Building a binder for the N-terminal helix of RsfS

The target was ribosomal silencing factor RsfS from [Eubacterium] brachy, and the chosen site posed a mixed chemical problem. Its first helix carries charged side chains (K4, E5, K11, E12) interleaved with greasy ones (L8, F9). Around it lie the N-terminal residues M1 and N2, a patch at E61, L62, G63 and I64, and the chain end at L110 and M111. A binder had to bury the greasy parts without leaving the charges unpaired. Every structure and every binding outcome described here was computed; none was measured at the bench.

The binder was an antibody Fv. Residues marked H: or L: belong to its heavy or light chain, and unprefixed residues belong to the target. Numbering runs sequentially along each chain, not by an antibody scheme. "The parent" is the best design so far, to which each new pair of mutations was applied.

Target sequence: MNIKETVLFIKEKIEEKKGEDVIIFDIGKKTSIADYMLIASVSNERLLGAVAEYIDDELAELGIHHKNIEGKKESGWILIDYNDIIVNLLTSDMRDKYSIEKIWVDCDRLM

Starting design: VH: QVQLQQSGAELVKPGASVKLSCKASGYTFTEHLIYWVKQRPGQGLEWIGEIYPGDGDSNFNEKFKSKATLTVDKSSSTAYMQLSSLTSEDSAVYYCTRMFPVAYWGQGTLVTVSA VL: DIQMTQSPASLSVSVGETVTITCRASENIDKQLAWYQQKQGKSPQLLVYAASKLADGVPSRFSGSGSGTQYSLKINSLQSEDFGSYYCQHNYGLPLTFGGGTKLEIK

The predicted pose of the binder on its target:
Amino acid sequence: MNIKETVLFIKEKIEEKKGEDVIIFDIGKKTSIADYMLIASVSNERLLGAVAEYIDDELAELGIHHKNIEGKKESGWILIDYNDIIVNLLTSDMRDKYSIEKIWVDCDRLM
Amino acid sequence: QVQLQQSGAELVKPGASVKLSCKASGYTFTEHLIYWVKQRPGQGLEWIGEIYPGDGDSNFNEKFKSKATLTVDKSSSTAYMQLSSLTSEDSAVYYCTRMFPVAYWGQGTLVTVSA
Amino acid sequence: DIQMTQSPASLSVSVGETVTITCRASENIDKQLAWYQQKQGKSPQLLVYAASKLADGVPSRFSGSGSGTQYSLKINSLQSEDFGSYYCQHNYGLPLTFGGGTKLEIK
Repeated sequence: MNIKETVLFIKEKIEEKKGEDVIIFDIGKKTSIADYMLIASVSNERLLGAVAEYIDDELAELGIHHKNIEGKKESGWILIDYNDIIVNLLTSDMRDKYSIEKIWVDCDRLM
Repeated sequence: QVQLQQSGAELVKPGASVKLSCKASGYTFTEHLIYWVKQRPGQGLEWIGEIYPGDGDSNFNEKFKSKATLTVDKSSSTAYMQLSSLTSEDSAVYYCTRMFPVAYWGQGTLVTVSA
Repeated sequence: DIQMTQSPASLSVSVGETVTITCRASENIDKQLAWYQQKQGKSPQLLVYAASKLADGVPSRFSGSGSGTQYSLKINSLQSEDFGSYYCQHNYGLPLTFGGGTKLEIK
């Protein structure tokens, strides 16, 4: 699958489930971890779990399977590893607290 | 409704260039890639390349890398493909398509290269 | 590059018959395969994606199956509107490649 198509699809699915403030960093020039880092806000822990499950199910329908899922909805942060794409879903307060997008401020943004 | 409206048929001479257009509507142009596909008369389908309208980044089938140039105009939601140094082998119908996850195809543009 | 070998190249069949078209990839494509129908003078239309998922509006007489390197499109109880050409296509990696096509003709 085209990696750029995949990360854009993930963004669309997050927004369909009321995820907000989706940022996609093009990180492949800076690190070998992945090509894209996606960061999105979700309003509460229940929605965080639901959005993570929705992404997983929708990509599996297309034959795209996660390598790992880390974190739990109760922690306010779920990470889904799709090898070339790292998806971070956070509650708004945990996103502010950890400020993880600071790591990537020098990267180009796809979105 | 998602629509891709392509420019009209072209009759061109060998060695010339042609620029084909593909106007998108019914969706946010910068959220999906545009693909280009060639079909010679009575033949199968060949992928030429793809472009992301958000940043203009393109990938090409190696076979077409020196033949085709892909561009976009975000303000008009229009993708373009320029074909250079035309030969009779370039006579074909050319499609633009938004393939993923569900494919929508333009109606095709016939290019005829004739002396 | 992943080569897609599609068979048969053509079929002559009657309305009401069941047809199977096959597509072999030169390497594992992990079900990342689509089937398209193209009627004479028209653009291709998506029938099946992800090897087995029917696109919206496609009649249930169409079905896709397969895994790894081998895939099939089956048309049960063929209808007159089903005549035309059929193509498989992988999206496992670049370049995207199509099968050579199957022309389905009325007998």

1. H:D57→G/L:N91→D in the binder: likely a poorer binder than the parent, which was kept. H:D57, in CDR-H2, had formed a salt bridge with K4, and glycine left no steady contact there. In CDR-L3, L:D91 kept the backbone-to-backbone hydrogen bond with M1 and added side-chain contacts to it. H:E31 also lost its salt bridge with K11, and L:A50 its packing on L62. The lost charge pairing probably mattered, though the two mutations were not separated.

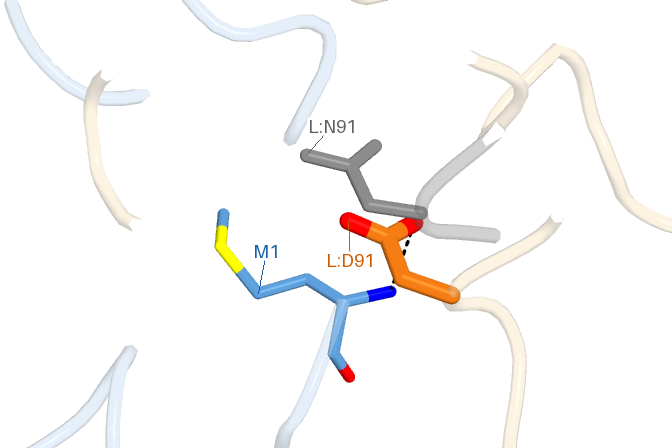
L:N91→D beside target M1, with the old side chain in gray, the new one in orange and the target residue in blue. Only one of the repeated predictions is pictured each time, with dashes for its possible hydrogen bonds; a bond that most other predictions lack is treated as absent in the text.

2. Introduced into the binder, H:E50→G/L:Y49→F gave a predicted affinity that was severely compromised, and the parent stayed. H:E50, in CDR-H2, had hydrogen-bonded to N2, while L:Y49, a framework residue, had packed on L62. The new complex could not be modelled with confidence, so its contacts cannot be read. Glycine has no side chain to replace the bond to N2, which may be part of the reason.

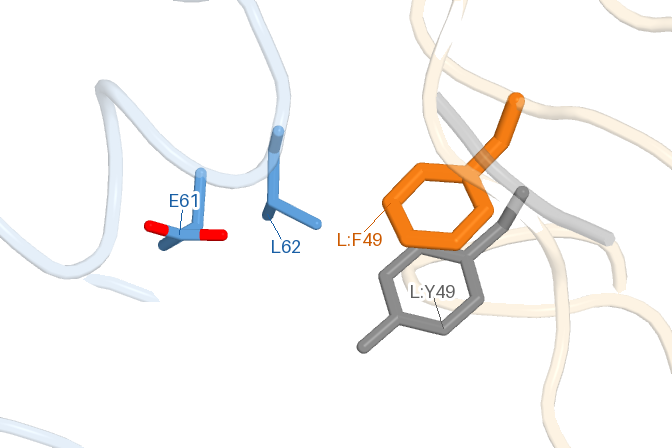
L:Y49→F, shown with target residues E61 and L62.

3. Note: L:K31→N/L:Y92→F was expected to leave the complex with the target about unchanged, and the parent was retained. L:K31, in CDR-L1, had no steady contact with the target, and neither did the asparagine. L:Y92, in CDR-L3, held M1 through a backbone-to-backbone hydrogen bond, which L:F92 kept. A bond made by the backbone would be expected to tolerate this side-chain swap.

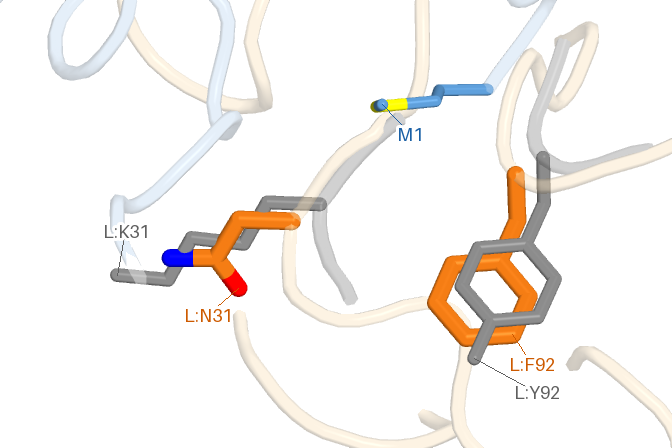
L:Y92→F and L:K31→N, shown with target M1.

4. For binding to the target, H:P101→A/L:Q32→R was predicted to be harmful, so the parent was not replaced. H:P101, in CDR-H3, had packed on F9 and L62; the smaller alanine reached only L62. In CDR-L1, the side chain of L:Q32 had packed on M1 and hydrogen-bonded to its backbone, whereas L:R32 bonded to the backbone of G63 instead. H:F100 also lost its packing on M1. Reduced greasy contact is a plausible cause, but the share of each mutation is unknown.

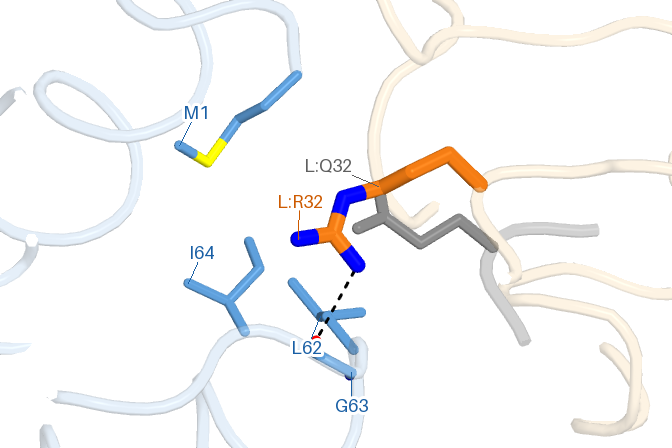
L:Q32→R, shown with target residues M1, L62, G63 and I64.

5. By the modelling, H:Y52→S/H:D57→K appeared to compromise binding severely, and the parent stood. Both positions are in CDR-H2. H:Y52 had packed on K4, L8 and L110, and H:D57 had paired with K4. No reliable arrangement of the new complex emerged. Serine is too small to replace the ring, and lysine puts a positive charge where K4 had met a negative one, so either change could have contributed.

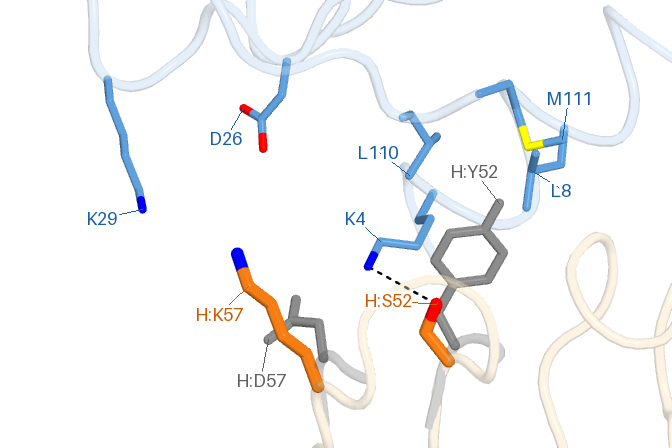
H:Y52→S and H:D57→K, shown with target residues K4, L8, D26, K29, L110 and M111.

6. Change: H:Y52→D/L:Q32→Y. Effect on the binder's predicted hold on the target: much looser, with the parent carried on. H:Y52 had covered K4, L8 and L110, and L:Q32 had held M1 by packing and by a hydrogen bond to its backbone. The replacement contacts could not be placed confidently. Aspartate could in principle pair with K4, but it is a poor match for the greasy L8 and L110.

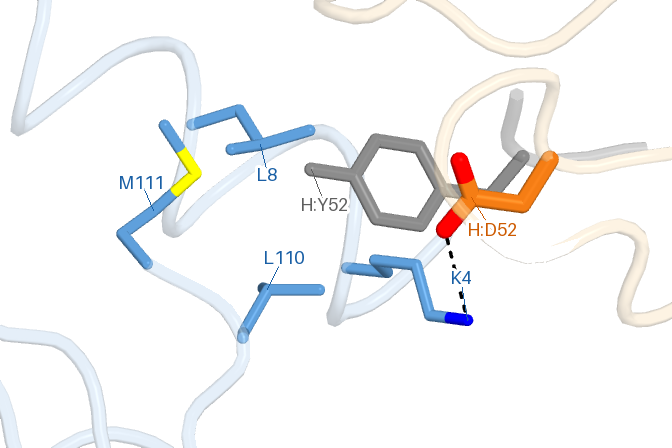
H:Y52→D, shown with target residues K4, L8, L110 and M111.

7. H:D57→T/H:F100→Y in the binder: likely a poorer binder than the parent, which remained in place. H:T57 exchanged the salt bridge with K4 for a hydrogen bond. H:F100, in CDR-H3, had packed on M1, E5, F9 and L62; H:Y100 kept only M1 and E5. On the light chain, L:N91 gained packing on M1, while L:Y92 lost its backbone bond there. The added hydroxyl probably suits the greasy F9 and L62 less well, and the lost charge pair may have added to the cost.

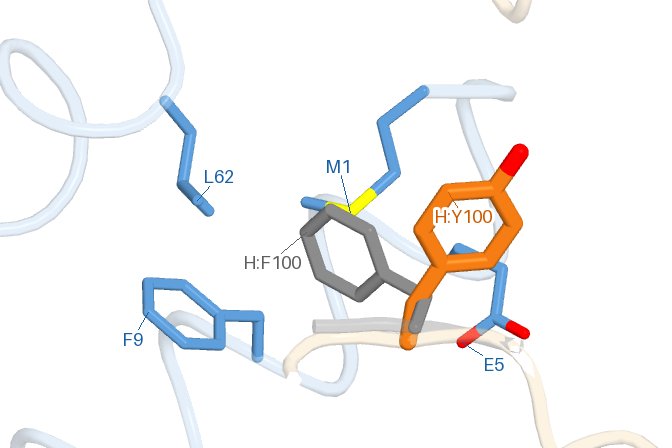
H:F100→Y, shown with target residues M1, E5, F9 and L62.

8. Introduced into the binder, H:E31→Y/H:Y52→F gave a predicted affinity that was improved, and this design became the new parent. In CDR-H1, H:E31 had paired with K11 but sat close to the like charge of E15. H:Y31 packed on L8, E12 and M111 and still hydrogen-bonded to K11. H:F52 kept K4 and L8 and took up M111 in place of L110. Nearby, H:L33 gained a backbone hydrogen bond to E5 while H:Y35 lost its contacts with E5. The extra aromatic packing at position 31 offers a likely reason, though the pair was only tested together.

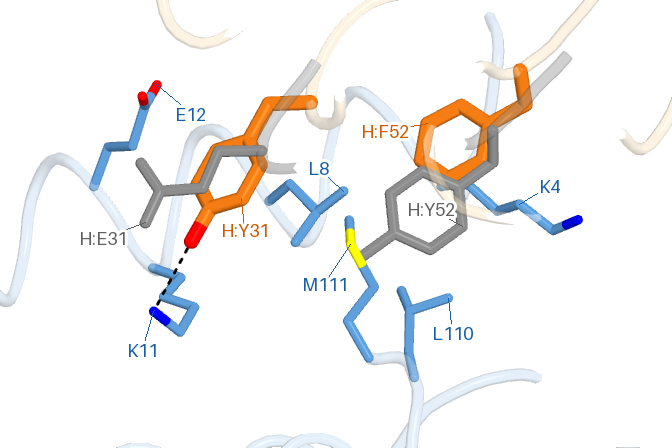
H:E31→Y and H:Y52→F, shown with target residues K4, L8, K11, E12, L110 and M111.

9. Note: H:F52→W/H:D57→Y was expected to weaken the complex with the target greatly, and the parent was unchanged. H:F52 had packed on K4, L8 and M111, and H:D57 had held its salt bridge with K4. The modelled pose was too uncertain to show what replaced them. Tyrosine cannot supply the negative charge that had faced K4, and tryptophan may be too bulky for the space at position 52.

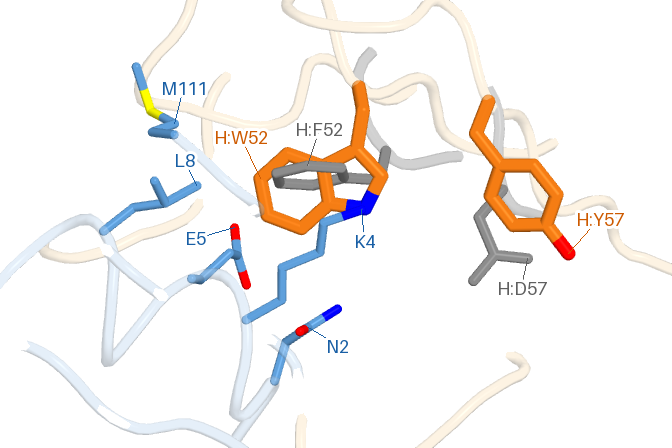
H:F52→W and H:D57→Y, shown with target residues N2, K4, E5, L8 and M111.

10. For binding to the target, H:Y31→S/H:F100→I was predicted to be strongly harmful, leaving the parent in place. H:Y31 had packed on L8, E12 and M111 and bonded to K11, while H:F100 now spanned M1, E5, T6, F9, L62 and I64. The complex again lacked a trustworthy pose. Both mutations removed an aromatic ring, which probably left greasy surface less well covered.

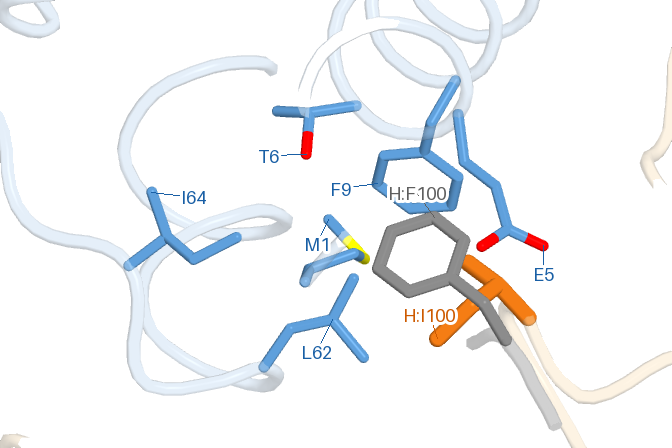
H:F100→I, shown with target residues M1, E5, T6, F9, L62 and I64.

11. By the modelling, H:L33→V/L:L94→S appeared to boost binding, and this design became the parent. H:V33, in CDR-H1, kept the packing on N2 and E5 and the backbone hydrogen bond to E5 that H:L33 had made. L:L94, in CDR-L3, had no steady contact with the target, nor did the serine. The contacts therefore do not explain the gain.

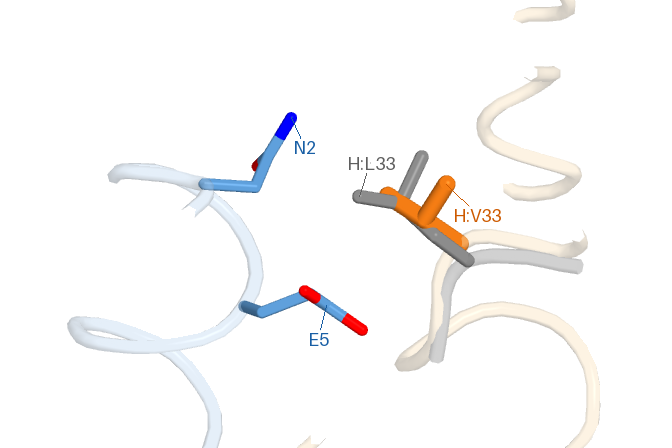
H:L33→V, shown with target residues N2 and E5.

12. Change: L:Y92→L/L:G93→K. Effect on the binder's predicted hold on the target: neither clearly tighter nor looser, so the parent was kept. Both CDR-L3 residues had only grazed M1. L:L92 formed a backbone-to-backbone hydrogen bond with M1, and L:K93 still made only slight contact. With so little resting on these side chains, a small effect is unsurprising.

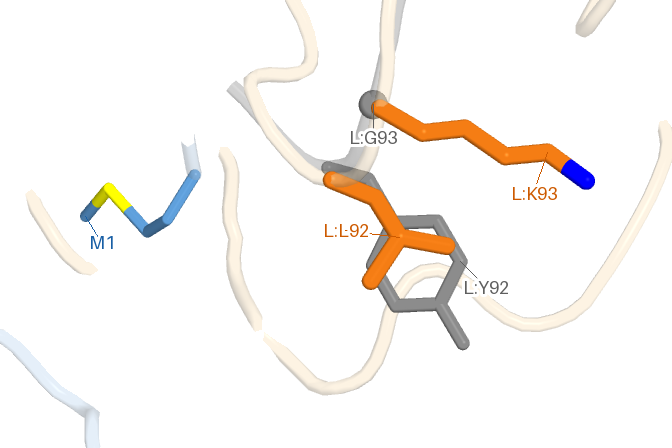
L:Y92→L and L:G93→K, shown with target M1.

13. H:T30→M/H:F100→S in the binder: likely a far poorer binder than the parent, which held its place. H:T30, in CDR-H1, had lightly touched L8 and M111, and H:M30 packed on M111. H:S100 kept M1 and E5 but lost T6, F9, L62 and I64. A small polar side chain cannot fill the place of a phenylalanine, and the new methionine contact evidently did not compensate.

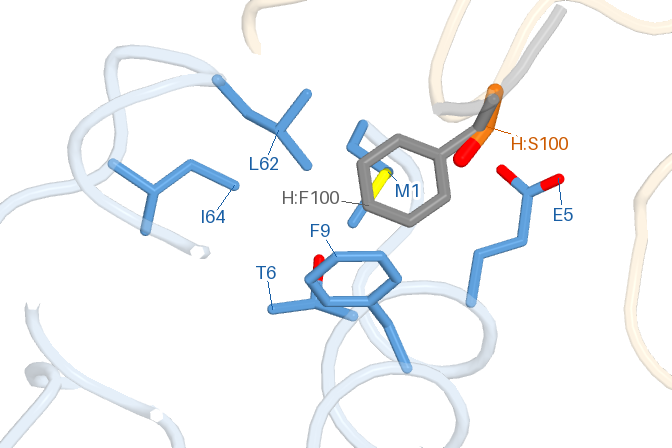
H:F100→S, shown with target residues M1, E5, T6, F9, L62 and I64.

14. Introduced into the binder, H:Y31→E/H:V33→I gave a predicted affinity that was severely compromised, and the parent persisted. H:E31 formed a salt bridge with K11 and packed on M111, but lost the packing on L8 and E12. H:I33 still packed on N2 and E5 without the backbone hydrogen bond to E5. L:Y49 and L:A50 gained packing on L62. The salt bridge probably did not repay the lost aromatic contact, although the change at position 33 may also have counted.

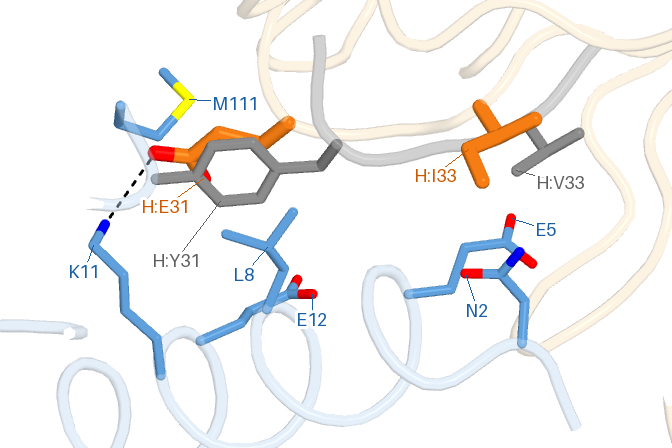
H:Y31→E and H:V33→I, shown with target residues N2, E5, L8, K11, E12 and M111.

15. Note: H:S58→T/H:M99→L was expected to leave the complex with the target about unchanged, and the parent remained. Neither H:S58, in CDR-H2, nor H:M99, in CDR-H3, touched the target steadily before or after. L:Q32 gained packing on M1, without a clear predicted benefit. Conservative swaps away from the contact surface would be expected to matter little.

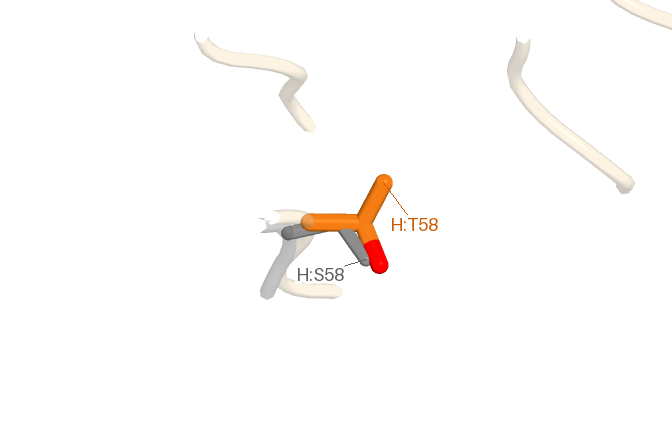
H:S58→T, with no target residue close enough to be drawn.

16. For binding to the target, H:D55→T/L:Y92→R was predicted to be harmful, and the parent was kept. H:D55, in CDR-H2, had formed a salt bridge with K4, whereas H:T55 only brushed K4 and L110. L:R92 gained a backbone-to-backbone hydrogen bond with M1. Threonine carries no charge to pair with K4, which is the likelier source of the loss, though the arginine was not tested alone.

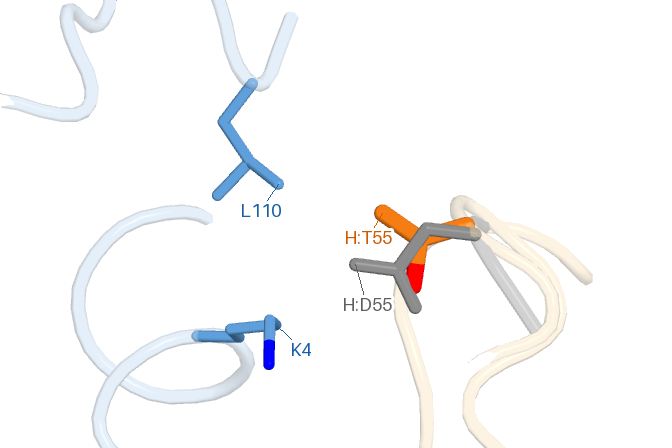
H:D55→T, shown with target residues K4 and L110.

The overall best was therefore the design from paragraph 11, which carries H:E31→Y, H:L33→V, H:Y52→F and L:L94→S and was predicted to bind far better than the start.

Final design: VH: QVQLQQSGAELVKPGASVKLSCKASGYTFTYHVIYWVKQRPGQGLEWIGEIFPGDGDSNFNEKFKSKATLTVDKSSSTAYMQLSSLTSEDSAVYYCTRMFPVAYWGQGTLVTVSA VL: DIQMTQSPASLSVSVGETVTITCRASENIDKQLAWYQQKQGKSPQLLVYAASKLADGVPSRFSGSGSGTQYSLKINSLQSEDFGSYYCQHNYGSPLTFGGGTKLEIK

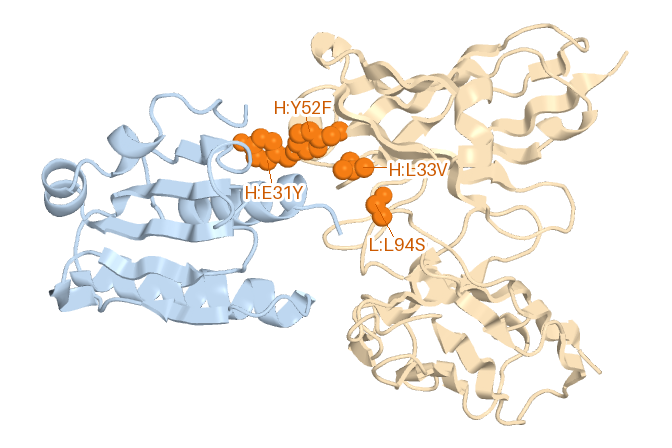
The whole final complex, with the target in pale blue, the binder in pale orange and the side chains that differ from the start as orange spheres.

What this target wants from a binder

The predictions favor a heavy chain that combines aromatic packing with negative charge. At H:100, phenylalanine covered M1, E5, T6, F9, L62 and I64; designs with tyrosine, isoleucine or serine there all fared worse. At H:31, tyrosine reached L8, E12, M111 and K11, and designs that returned to glutamate or tried serine lost heavily. H:52 favored a ring of moderate size, with phenylalanine in the best design, and the serine, aspartate and tryptophan versions did poorly. H:55 and H:57 favored aspartate to pair with K4; avoid neutral or positive replacements there. H:P101 added packing on F9 and L62.

The light chain appeared to play a supporting part, with L:K53 paired to E61 and L:N91 bonded to M1 through its backbone. L:92 tolerated phenylalanine and leucine. At H:33, valine was favored over leucine for reasons the contacts do not show. Because mutations always came in pairs, these position-by-position lessons remain inferences.